# Side-chain swaps in an antibody Fv against a Paenibacillus STAS/SEC14 domain-containing protein

The starting design was an antibody Fv that sat against a mostly helical, acid-rich face of its target, a STAS/SEC14 domain-containing protein from Paenibacillus.

Target sequence: MAIVLDESAWPLVTINLGDQFDRETVDEYIAYWEKLLAGKTRFGIMMIQKGERGERPDREVTKLYMDWCKSHKEQISRSCAGIAVVTASSKLLALYKPVTALSTKKVYGCPGNVFAGEAEAQEWLGALLQKNQ

Starting design: VH: EVQLVESGGGLVQPGGSLRLSCAASGFTFSSKHMNWVRQAPGKGLEWVSWIGSSGIVTYYADSVKGRFTISRDNAKNSLSLQMNSLRDEDTAVYYCARIPLTKSNKNPSVWGQGTTVTVSS VL: DIQMTQSPSSVSASVGDRVTITCRASQGIYNGRAWYQQKPGKAPKFLIYAISNLASGVPSRFSGSGSGTDFTLTISSLQPEDFATYYCLQKRFAPVTFGGGTKVEIK

Structure prediction before any mutation:
Amino acid sequence: MAIVLDESAWPLVTINLGDQFDRETVDEYIAYWEKLLAGKTRFGIMMIQKGERGERPDREVTKLYMDWCKSHKEQISRSCAGIAVVTASSKLLALYKPVTALSTKKVYGCPGNVFAGEAEAQEWLGALLQKNQ
Amino acid sequence: EVQLVESGGGLVQPGGSLRLSCAASGFTFSSKHMNWVRQAPGKGLEWVSWIGSSGIVTYYADSVKGRFTISRDNAKNSLSLQMNSLRDEDTAVYYCARIPLTKSNKNPSVWGQGTTVTVSS
Amino acid sequence: DIQMTQSPSSVSASVGDRVTITCRASQGIYNGRAWYQQKPGKAPKFLIYAISNLASGVPSRFSGSGSGTDFTLTISSLQPEDFATYYCLQKRFAPVTFGGGTKVEIK
């Protein structure tokens, strides 16, 4: 499954990276981040993760993405109101729930959360976007 | 067998428009980034445009920005280049190309045979 | 964008000669480099990917080498069918960028 980017509910953006987190996916995802940041407007990200990924990411691919995030963290923190992960997997929910806020703040500089459903994630992101700050 | 087949080239006057198409087969088109690359007569290769696998993110060479629009239809395995406000310097053979960013012999670059665009009064 | 500086722009050589073509990227591109061959009237043909890996069906007289920002294509014993234009490119970062090409002419 390929990456899916949905801006129809702007400033809420829905992203699904698919089941193959490979170099092509990361390149498009980075390019999309750059498009979002160039707009100079606030947005919120709902990240859909429906299940297990098809294969583990290559070390080079992971380093490429993490290096990009590090160099853009301040820009991200100014524009991104928050990142909400949505997963119906009770295993992933249990793994991510205790750490998502801290790890999202560390990597992206913005609030993070994980939810079982999209409606809860949308409500959470909507509140953050309405703060205007 | 992996194939890319361009079509839509032709003769057009300056200021005119053309739409190029590229039909893809033999691979999962919806998971690959795609490019248009052109070659003017007697000149080298010039990258024109890039589109991500989703169709959302695009890049353009400065020489075509604002005049050309790359698009894709993943359901039809089709890549398109809408070319408006054509100029003499846009005269070239236009190639549709899959140029993977990974270092794998299992995912080689693939080019079409090209379609010729001639912009002349 | 990453600039690719390719040299020489042309070379005249005899059958059997050794030909070396060089390319320099404006920044590090790791294994995101390739060489293409293009004969008149034809689409470019993939020759070498990464540093030195020959594409399927490419004769062993072709070889690639290099590190960092500098890399080379070598034809160890030029054959009549090697008359063509050769391009380096980088594909580490979008957008893909090409060297200016090297035309190899048989004397």
């Amino acid at each position: 499954m390929a990456i899916v980017l949905d801006e129809s509910a702007w400033p809420l953006v829905t992203i699904n990276l698919g089941d193959q987190f490979d170099r092509e996916t990361v390149d498009e995802y980075i390019a999309y981040w750059e498009k979002l940041l160039a707009g100079k407007t606030r947005f919120g990200i709902m990240m859909i993760q429906k299940g297990e990924r098809g294969e583990r990411p290559d070390r080079e691919v992971t380093k490429l993405y993490m290096d990009w995030c590090k160099s853009h963290k301040e820009q991200i923190s100014r524009s991104c109101a928050g990142i909400a992960v949505v997963t119906a997997s009770s295993k992933l929910l249990a793994l991510y729930k205790p750490v998502t806020a801290l790890s999202t703040k560390k990597v992206y500089g913005c609030p993070g959360n994980v939810f079982a459903g999209e409606a809860e994630a949308q409500e959470w992101l909507g509140a953050l976007l309405q703060k205007n700050q | 067998e992996v194939q890319l087949v361009e079509s839509g080239g032709g003769l057009v006057q300056p200021g005119g428009s053309l739409r190029l198409s590229c039909a893809a087969s033999g691979f999962t088109f919806s998971s690959k980034h795609m490019n248009w690359v052109r070659q003017a007569p007697g000149k080298g290769l010039e990258w024109v445009s890039w589109i991500g696998s989703s169709g959302i993110v695009t890049y353009y060479a400065d020489s075509v920005k604002g005049r050309f629009t790359i698009s894709r239809d993943n359901a039809k395995n089709s890549l398109s280049l809408q070319m408006n406000s054509l100029r003499d310097e846009d005269t070239a053979v236009y190639y549709c190309a899959r140029i993977p960013l990974t270092k794998s012999n299992k995912n080689p670059s693939v080019w079409g045979q090209g379609t010729t665009v001639t912009v002349s009064s | 964008d990453i600039q690719m500086t390719q040299s020489p722009s042309s070379v005249s050589a005899s059958v059997g000669d050794r030909v070396t073509i060089t390319c320099r990227a404006s920044q590090g591109i790791y294994n995101g480099r390739a060489w293409y061959q293009q004969k008149p009237g034809k689409a470019p043909k993939f020759l070498i990917y990464a540093i030195s890996n020959l594409a399927s069906g490419v004769p062993s007289r072709f070889s690639g080498s290099g590190s960092g920002t500098d890399f080379t294509l070598t034809i160890s014993s030029l054959q009549p069918e090697d008359f063509a234009t050769y391009y380096c490119l980088q594909k580490r970062f979008a957008p893909v960028t090409f060297g200016g090409g090297t035309k190899v002419e048989i004397k």

Numbering is sequential along each chain, without an antibody numbering scheme. Heavy-chain H33, S53 and S54 gathered around target E24 and E28, while heavy-chain I56, V57 and Y59 covered target L5, A31 and Y32. Heavy-chain L101 and T102 rested against target D27 and R23, respectively. All structures and binding effects were computed, and none was tested experimentally. Each round modified the best design so far, the incumbent.

## Round 1: heavy-chain H33K and light-chain F93E

The bottom line on H33K with F93E was poorer predicted binding. Heavy-chain H33 had packed against target E24 and E28 and hydrogen-bonded to the E24 backbone, whereas light-chain F93 had only grazed target R23 and L64. The variant could not be placed reliably, and neither swap could be singled out.

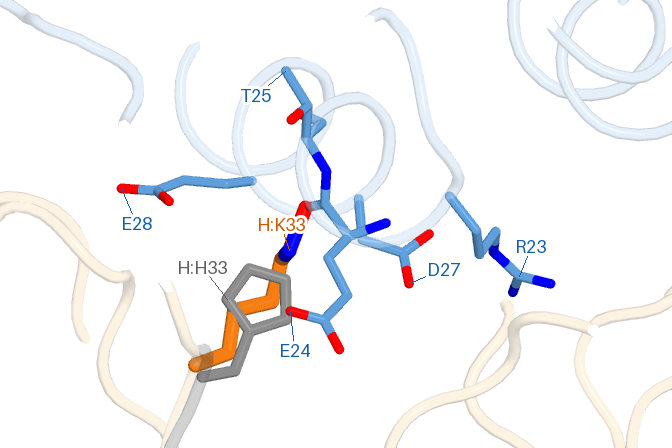
Heavy-chain H33K near target E24, D27 and E28, with the old side chain gray, the new one orange and target residues blue. These views use one predicted model apiece and draw its polar contacts as dashes; the discussion ignores those that don't recur across predictions.

## Round 2: heavy-chain I56H

The I56H swap reduced predicted affinity. Isoleucine had lain against target L5 and Y32. No dependable pose emerged for the variant, but the more polar histidine plausibly suited this hydrophobic patch less well.

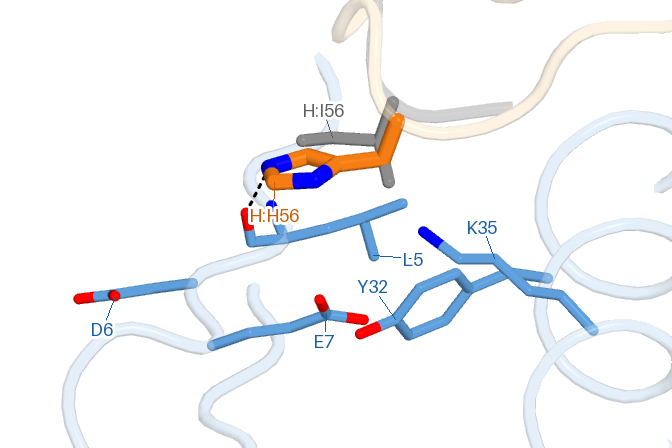
Heavy-chain I56H with target L5, E7, Y32 and K35.

## Round 3: heavy-chain H33N

Due to H33N, the modelled interaction was greatly reinforced, and this variant became the incumbent. Asparagine kept the hydrogen bond to the target E24 backbone and added bonds to E24 through its own backbone and side chain. Heavy-chain W50 also settled against target E28 and A31. The compact amide probably allowed a closer fit than the histidine ring.

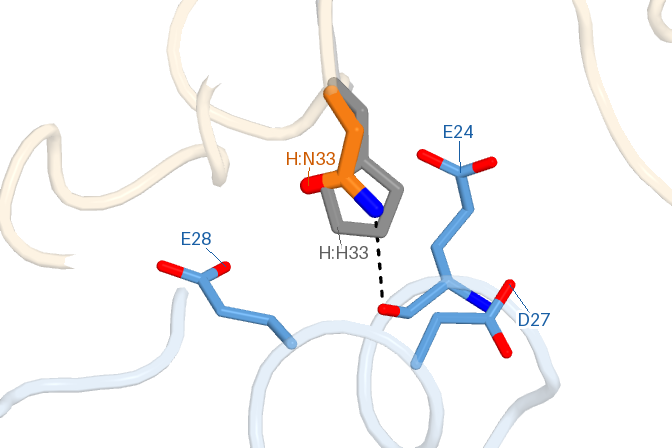
Heavy-chain H33N beside target E24, D27 and E28.

## Round 4: heavy-chain K32G, S53G and P100I

Against the incumbent, K32G, S53G and P100I were predicted to make a better binder, and all were carried forward. Heavy-chain I100 packed against target E24, which proline had only brushed. Heavy-chain position 32 stayed peripheral, and G53 kept only the backbone hydrogen bond to target E28.

Salt bridges formed from heavy-chain R98 to target E24 and from light-chain K91 to target D27. These may have outweighed the lost hydrogen bonds, including those from heavy-chain N33 and Y59 to the side chains of target E24 and E34. No single swap could be credited.

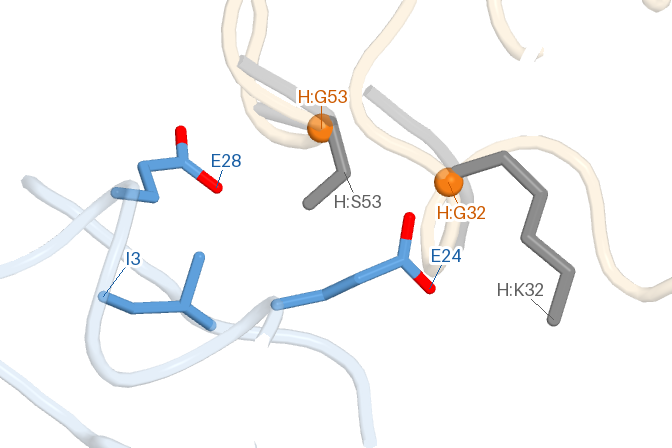
Heavy-chain S53G and K32G with target I3, E24 and E28.

## Round 5: heavy-chain S54T and R98F

The S54T and R98F variant was expected to bind more weakly than the incumbent. Threonine preserved serine's hydrogen bonds to target E28 and added packing against I3 and E28. Phenylalanine touched target E24 but could not replace arginine's salt bridge, the likelier source of the loss.

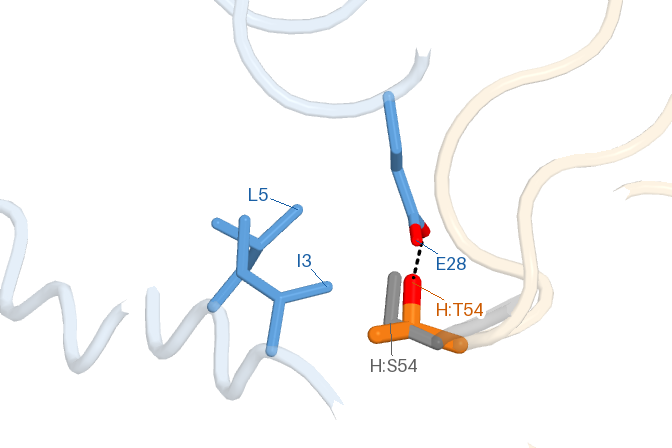
Heavy-chain S54T near target I3, L5 and E28.

## Round 6: heavy-chain G53Y and light-chain R92N

For G53Y with R92N, the predicted result was far poorer binding. Tyrosine spread across target A2, I3, Q20, E24 and T25, but heavy-chain I100 lost its packing against E24. Asparagine gave up the salt bridge that light-chain R92 made with target E34 in the incumbent. Crowding, the lost charge or both may have been responsible.

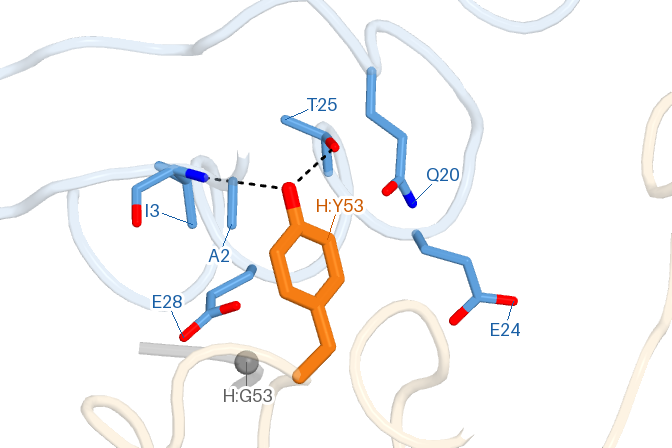
Heavy-chain G53Y among target A2, I3, Q20, E24, T25 and E28.

## Round 7: heavy-chain S31D

The S31D swap lowered computed affinity. Serine had scarcely met target E24, and aspartate gained a hydrogen bond to the target A2 backbone, so the contacts did not explain the decline. Added negative charge near an acidic surface was one possible cause.

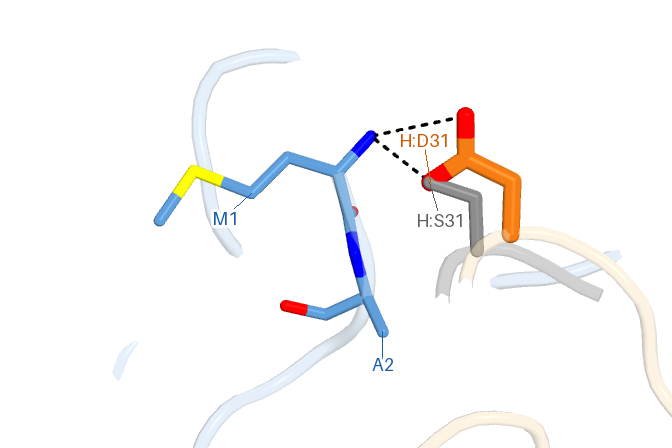
Heavy-chain S31D beside target M1 and A2.

## Round 8: heavy-chain G52K and G53A

With G52K and G53A, the predicted interaction was severely undermined. Both glycines had sat by target E28, with heavy-chain G53 bonding to it through the backbone. The variant's placement was uncertain, though a long lysine may have lacked room so near the helix.

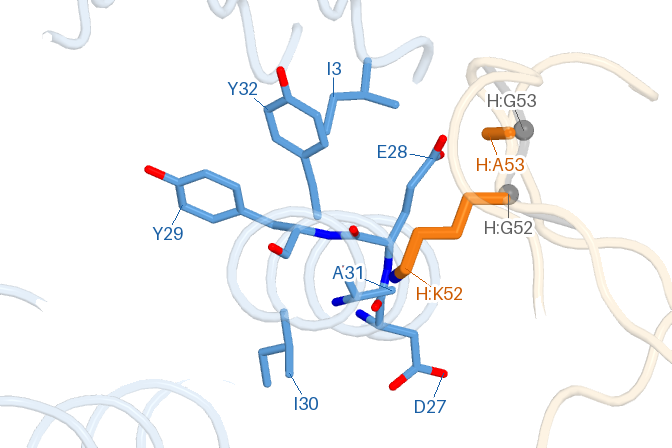
Heavy-chain G52K and G53A, laid onto the earlier design's pose, with target D27, E28, A31 and Y32.

## Round 9: heavy-chain S31F, N33P and I100L

Relative to the incumbent, S31F, N33P and I100L were predicted to leave a poorer binder. Phenylalanine reached target M1 and A2, but leucine made only glancing contact with target E24. Proline, which has neither a backbone NH nor a polar side chain, lost asparagine's hydrogen bonds to E24. The heavy-chain R98 salt bridge also disappeared, suggesting a generally loosened hold on that glutamate.

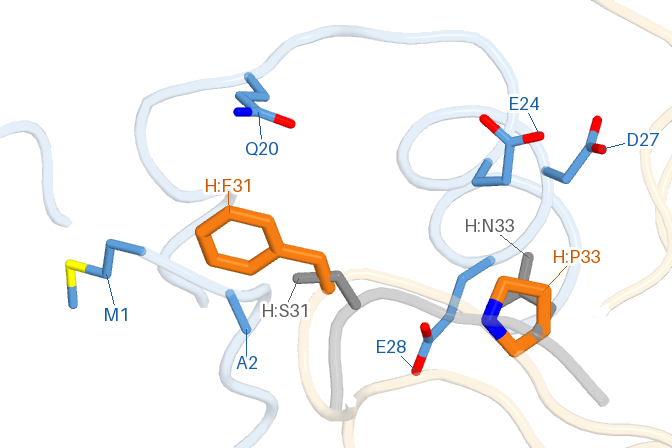
Heavy-chain N33P and S31F with target M1, A2, E24 and E28.

## Round 10: heavy-chain G53S and T102E

The G53S and T102E variant was expected to bind more tightly than the incumbent, and replaced it. Serine restored a side-chain hydrogen bond to target E28, and heavy-chain Y59 again bonded to target E34. Glutamate lay against target R23 as threonine had. Its charge may have complemented the arginine, although no salt bridge appeared and the swaps were not tried separately.

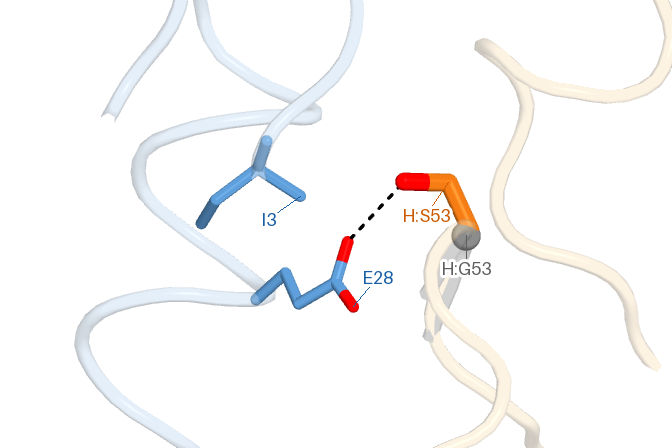
Heavy-chain G53S near target I3 and E28.

## Round 11: heavy-chain I100H

The bottom line on I100H was much poorer predicted binding. Histidine still packed against target E24, but light-chain Y30 and F93 lost their packing against target L64 and I30, and heavy-chain E102 approached the like-charged target D22. The ring may have shifted the Fv in a way that a new salt bridge from light-chain K91 to target E24 could not offset.

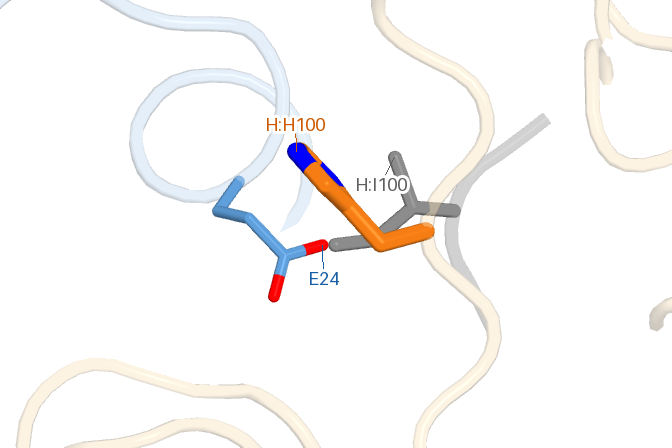
Heavy-chain I100H beside target E24.

## Round 12: heavy-chain S31F, light-chain K91N and F93T

Together, S31F, K91N and F93T reduced modelled affinity. Heavy-chain F31 again met target M1 and A2. Light-chain N91 retained a backbone hydrogen bond to target R23 but lacked lysine's salt bridge to target D27, and light-chain T93 no longer covered target I30. These light-chain losses offered the simplest explanation.

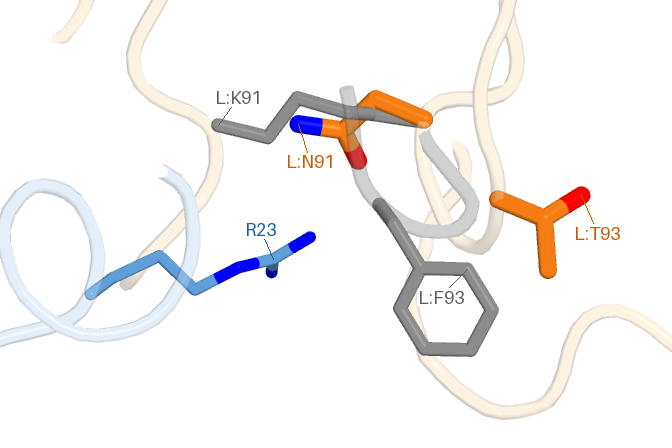
Light-chain F93T and K91N near target R23, with the old binder laid onto the new pose.

## Round 13: heavy-chain S54G and light-chain Y30S

Owing to S54G and Y30S, the computed interaction was greatly weakened. Heavy-chain G54 lost both backbone and side-chain hydrogen bonding to target E28. Light-chain S30 bonded to target E60 but gave up tyrosine's packing against L64, and light-chain F93 came away from target I30. Either a looser heavy-chain loop or reduced hydrophobic burial could have contributed.

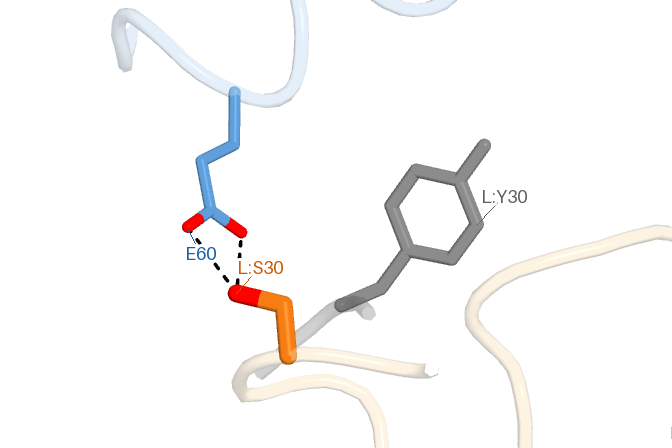
Light-chain Y30S near target E60, with the old binder laid onto the new pose.

## Round 14: heavy-chain N33R

Against the incumbent, N33R was predicted to make a far poorer binder. Arginine gained a salt bridge to target D27 but lost the bond to the target E24 backbone. Heavy-chain R98 and I100 also lost their hold on E24, as did heavy-chain W50 on target E28. The long side chain apparently disrupted its neighbours despite its complementary charge.

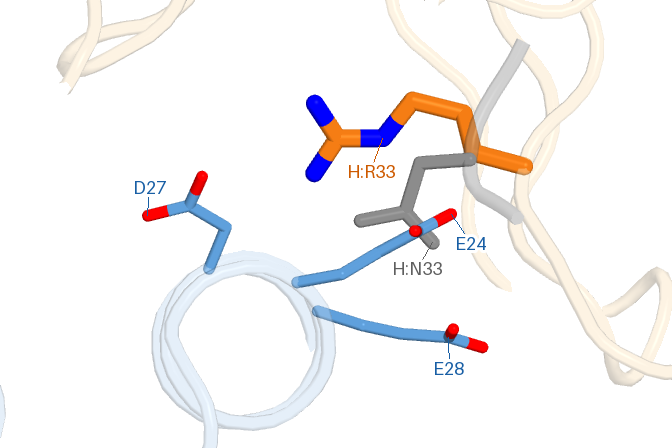
Heavy-chain N33R with target E24, D27 and E28.

## Round 15: heavy-chain S54F and I56M

The S54F and I56M variant was expected to bind about as tightly as the incumbent, which was retained. Phenylalanine kept the backbone bond to target E28 and traded the hydroxyl's bond for packing against target I3, V4 and L5. Methionine still covered target L5 and Y32 and extended to E7 and K35. Added packing may have balanced the lost polar contact.

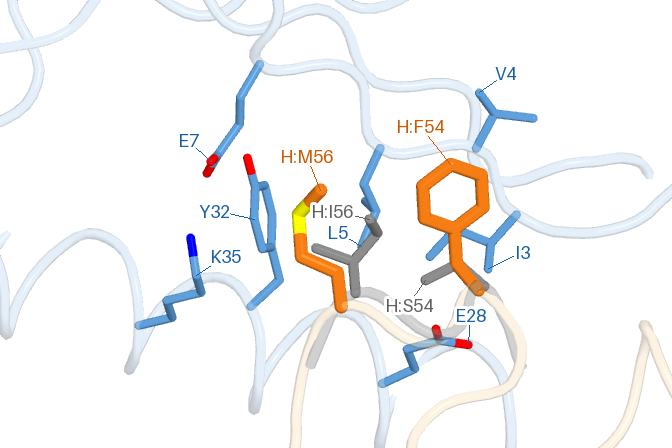
Heavy-chain S54F and I56M with target I3, L5, E28, Y32 and K35.

## Round 16: heavy-chain K103H and light-chain R92Y

For K103H with R92Y, the prediction was far poorer binding. Neither residue at heavy-chain position 103 engaged the target steadily. Light-chain Y92 kept arginine's backbone bond to target R23 and packed against target L64, possibly displacing light-chain Y30, which lost that contact. Heavy-chain R98 ceded its salt bridge with target E24 to light-chain K91. Both swaps also removed positive charge, which may have mattered against this acidic face.

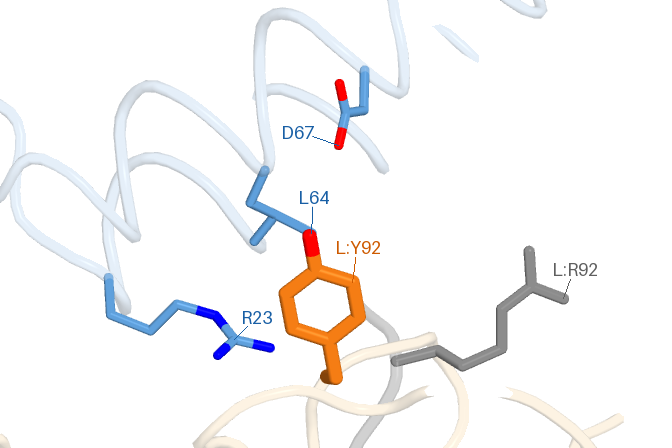
Light-chain R92Y near target R23, L64 and D67.

## Round 17: heavy-chain Y59W and K106N, light-chain K91Y

The Y59W, K106N and K91Y swaps sharply reduced predicted affinity. Heavy-chain Y59 and K106 had hydrogen-bonded to target E34 and Q20, and light-chain K91 had paired with target D27. The swaps replaced the groups making those contacts, but without a trustworthy pose the cause remained unresolved.

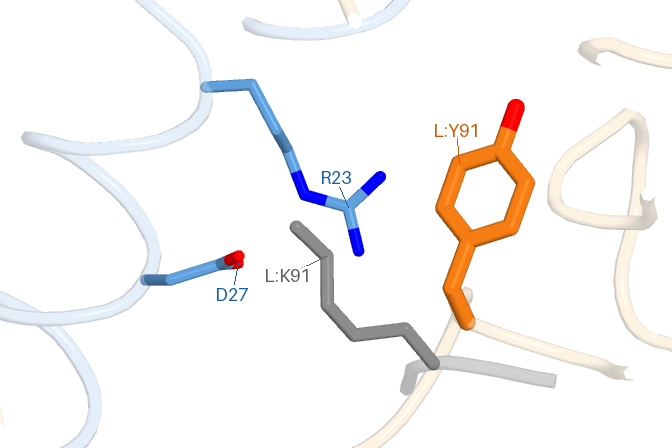
Light-chain K91Y beside target R23 and D27.

## The design with heavy-chain K32G, H33N, P100I and T102E

The round 10 variant ranked best overall and was predicted to bind far better than the start. Heavy-chain position 53 had returned to serine, and the light chain was unchanged.

Final design: VH: EVQLVESGGGLVQPGGSLRLSCAASGFTFSSGNMNWVRQAPGKGLEWVSWIGSSGIVTYYADSVKGRFTISRDNAKNSLSLQMNSLRDEDTAVYYCARIILEKSNKNPSVWGQGTTVTVSS VL: DIQMTQSPSSVSASVGDRVTITCRASQGIYNGRAWYQQKPGKAPKFLIYAISNLASGVPSRFSGSGSGTDFTLTISSLQPEDFATYYCLQKRFAPVTFGGGTKVEIK

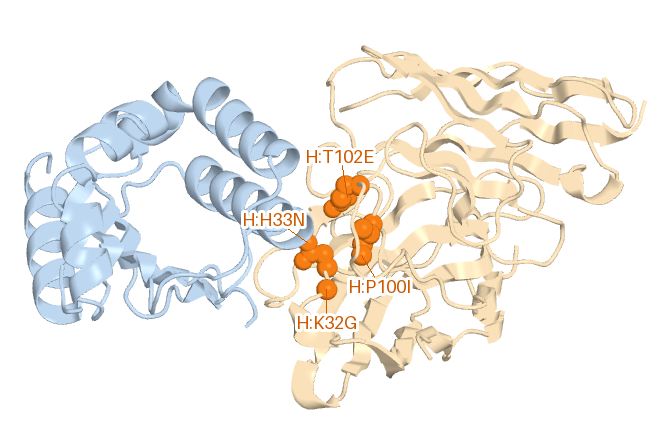
The whole final complex, with the target pale blue, the binder pale orange and side chains differing from the start as orange spheres.

## What the predictions favored

The confidently modelled final interface centred on target E24 and E28. Around E24, the predictions favored a compact hydrogen-bonding residue at heavy-chain 33, a positive charge at 98 and isoleucine's branched aliphatic side chain at 100. Only asparagine at 33 showed its benefit as a lone swap. Target E28 was well served by the small hydroxyl-bearing heavy-chain S53 and S54, with W50 packed alongside.

Around this core, the predictions favored nonpolar or aromatic cover: heavy-chain I56, V57 and Y59 over target L5, A31 and Y32, and light-chain Y30 and F93 over target L64 and I30. Light-chain K91 supplied a countercharge for target D27, while light-chain R92 and heavy-chain E102 met target R23. Much of this evidence came from combined swaps.

The predictions disfavored long basic residues at heavy-chain 33, histidine at heavy-chain 56 or 100, and aspartate at heavy-chain 31. Combinations that put bulk at heavy-chain 52 or 53, or removed salt bridges to the target's acids, also fared poorly. New contacts seldom made up for a disturbed fit around target E24 and E28.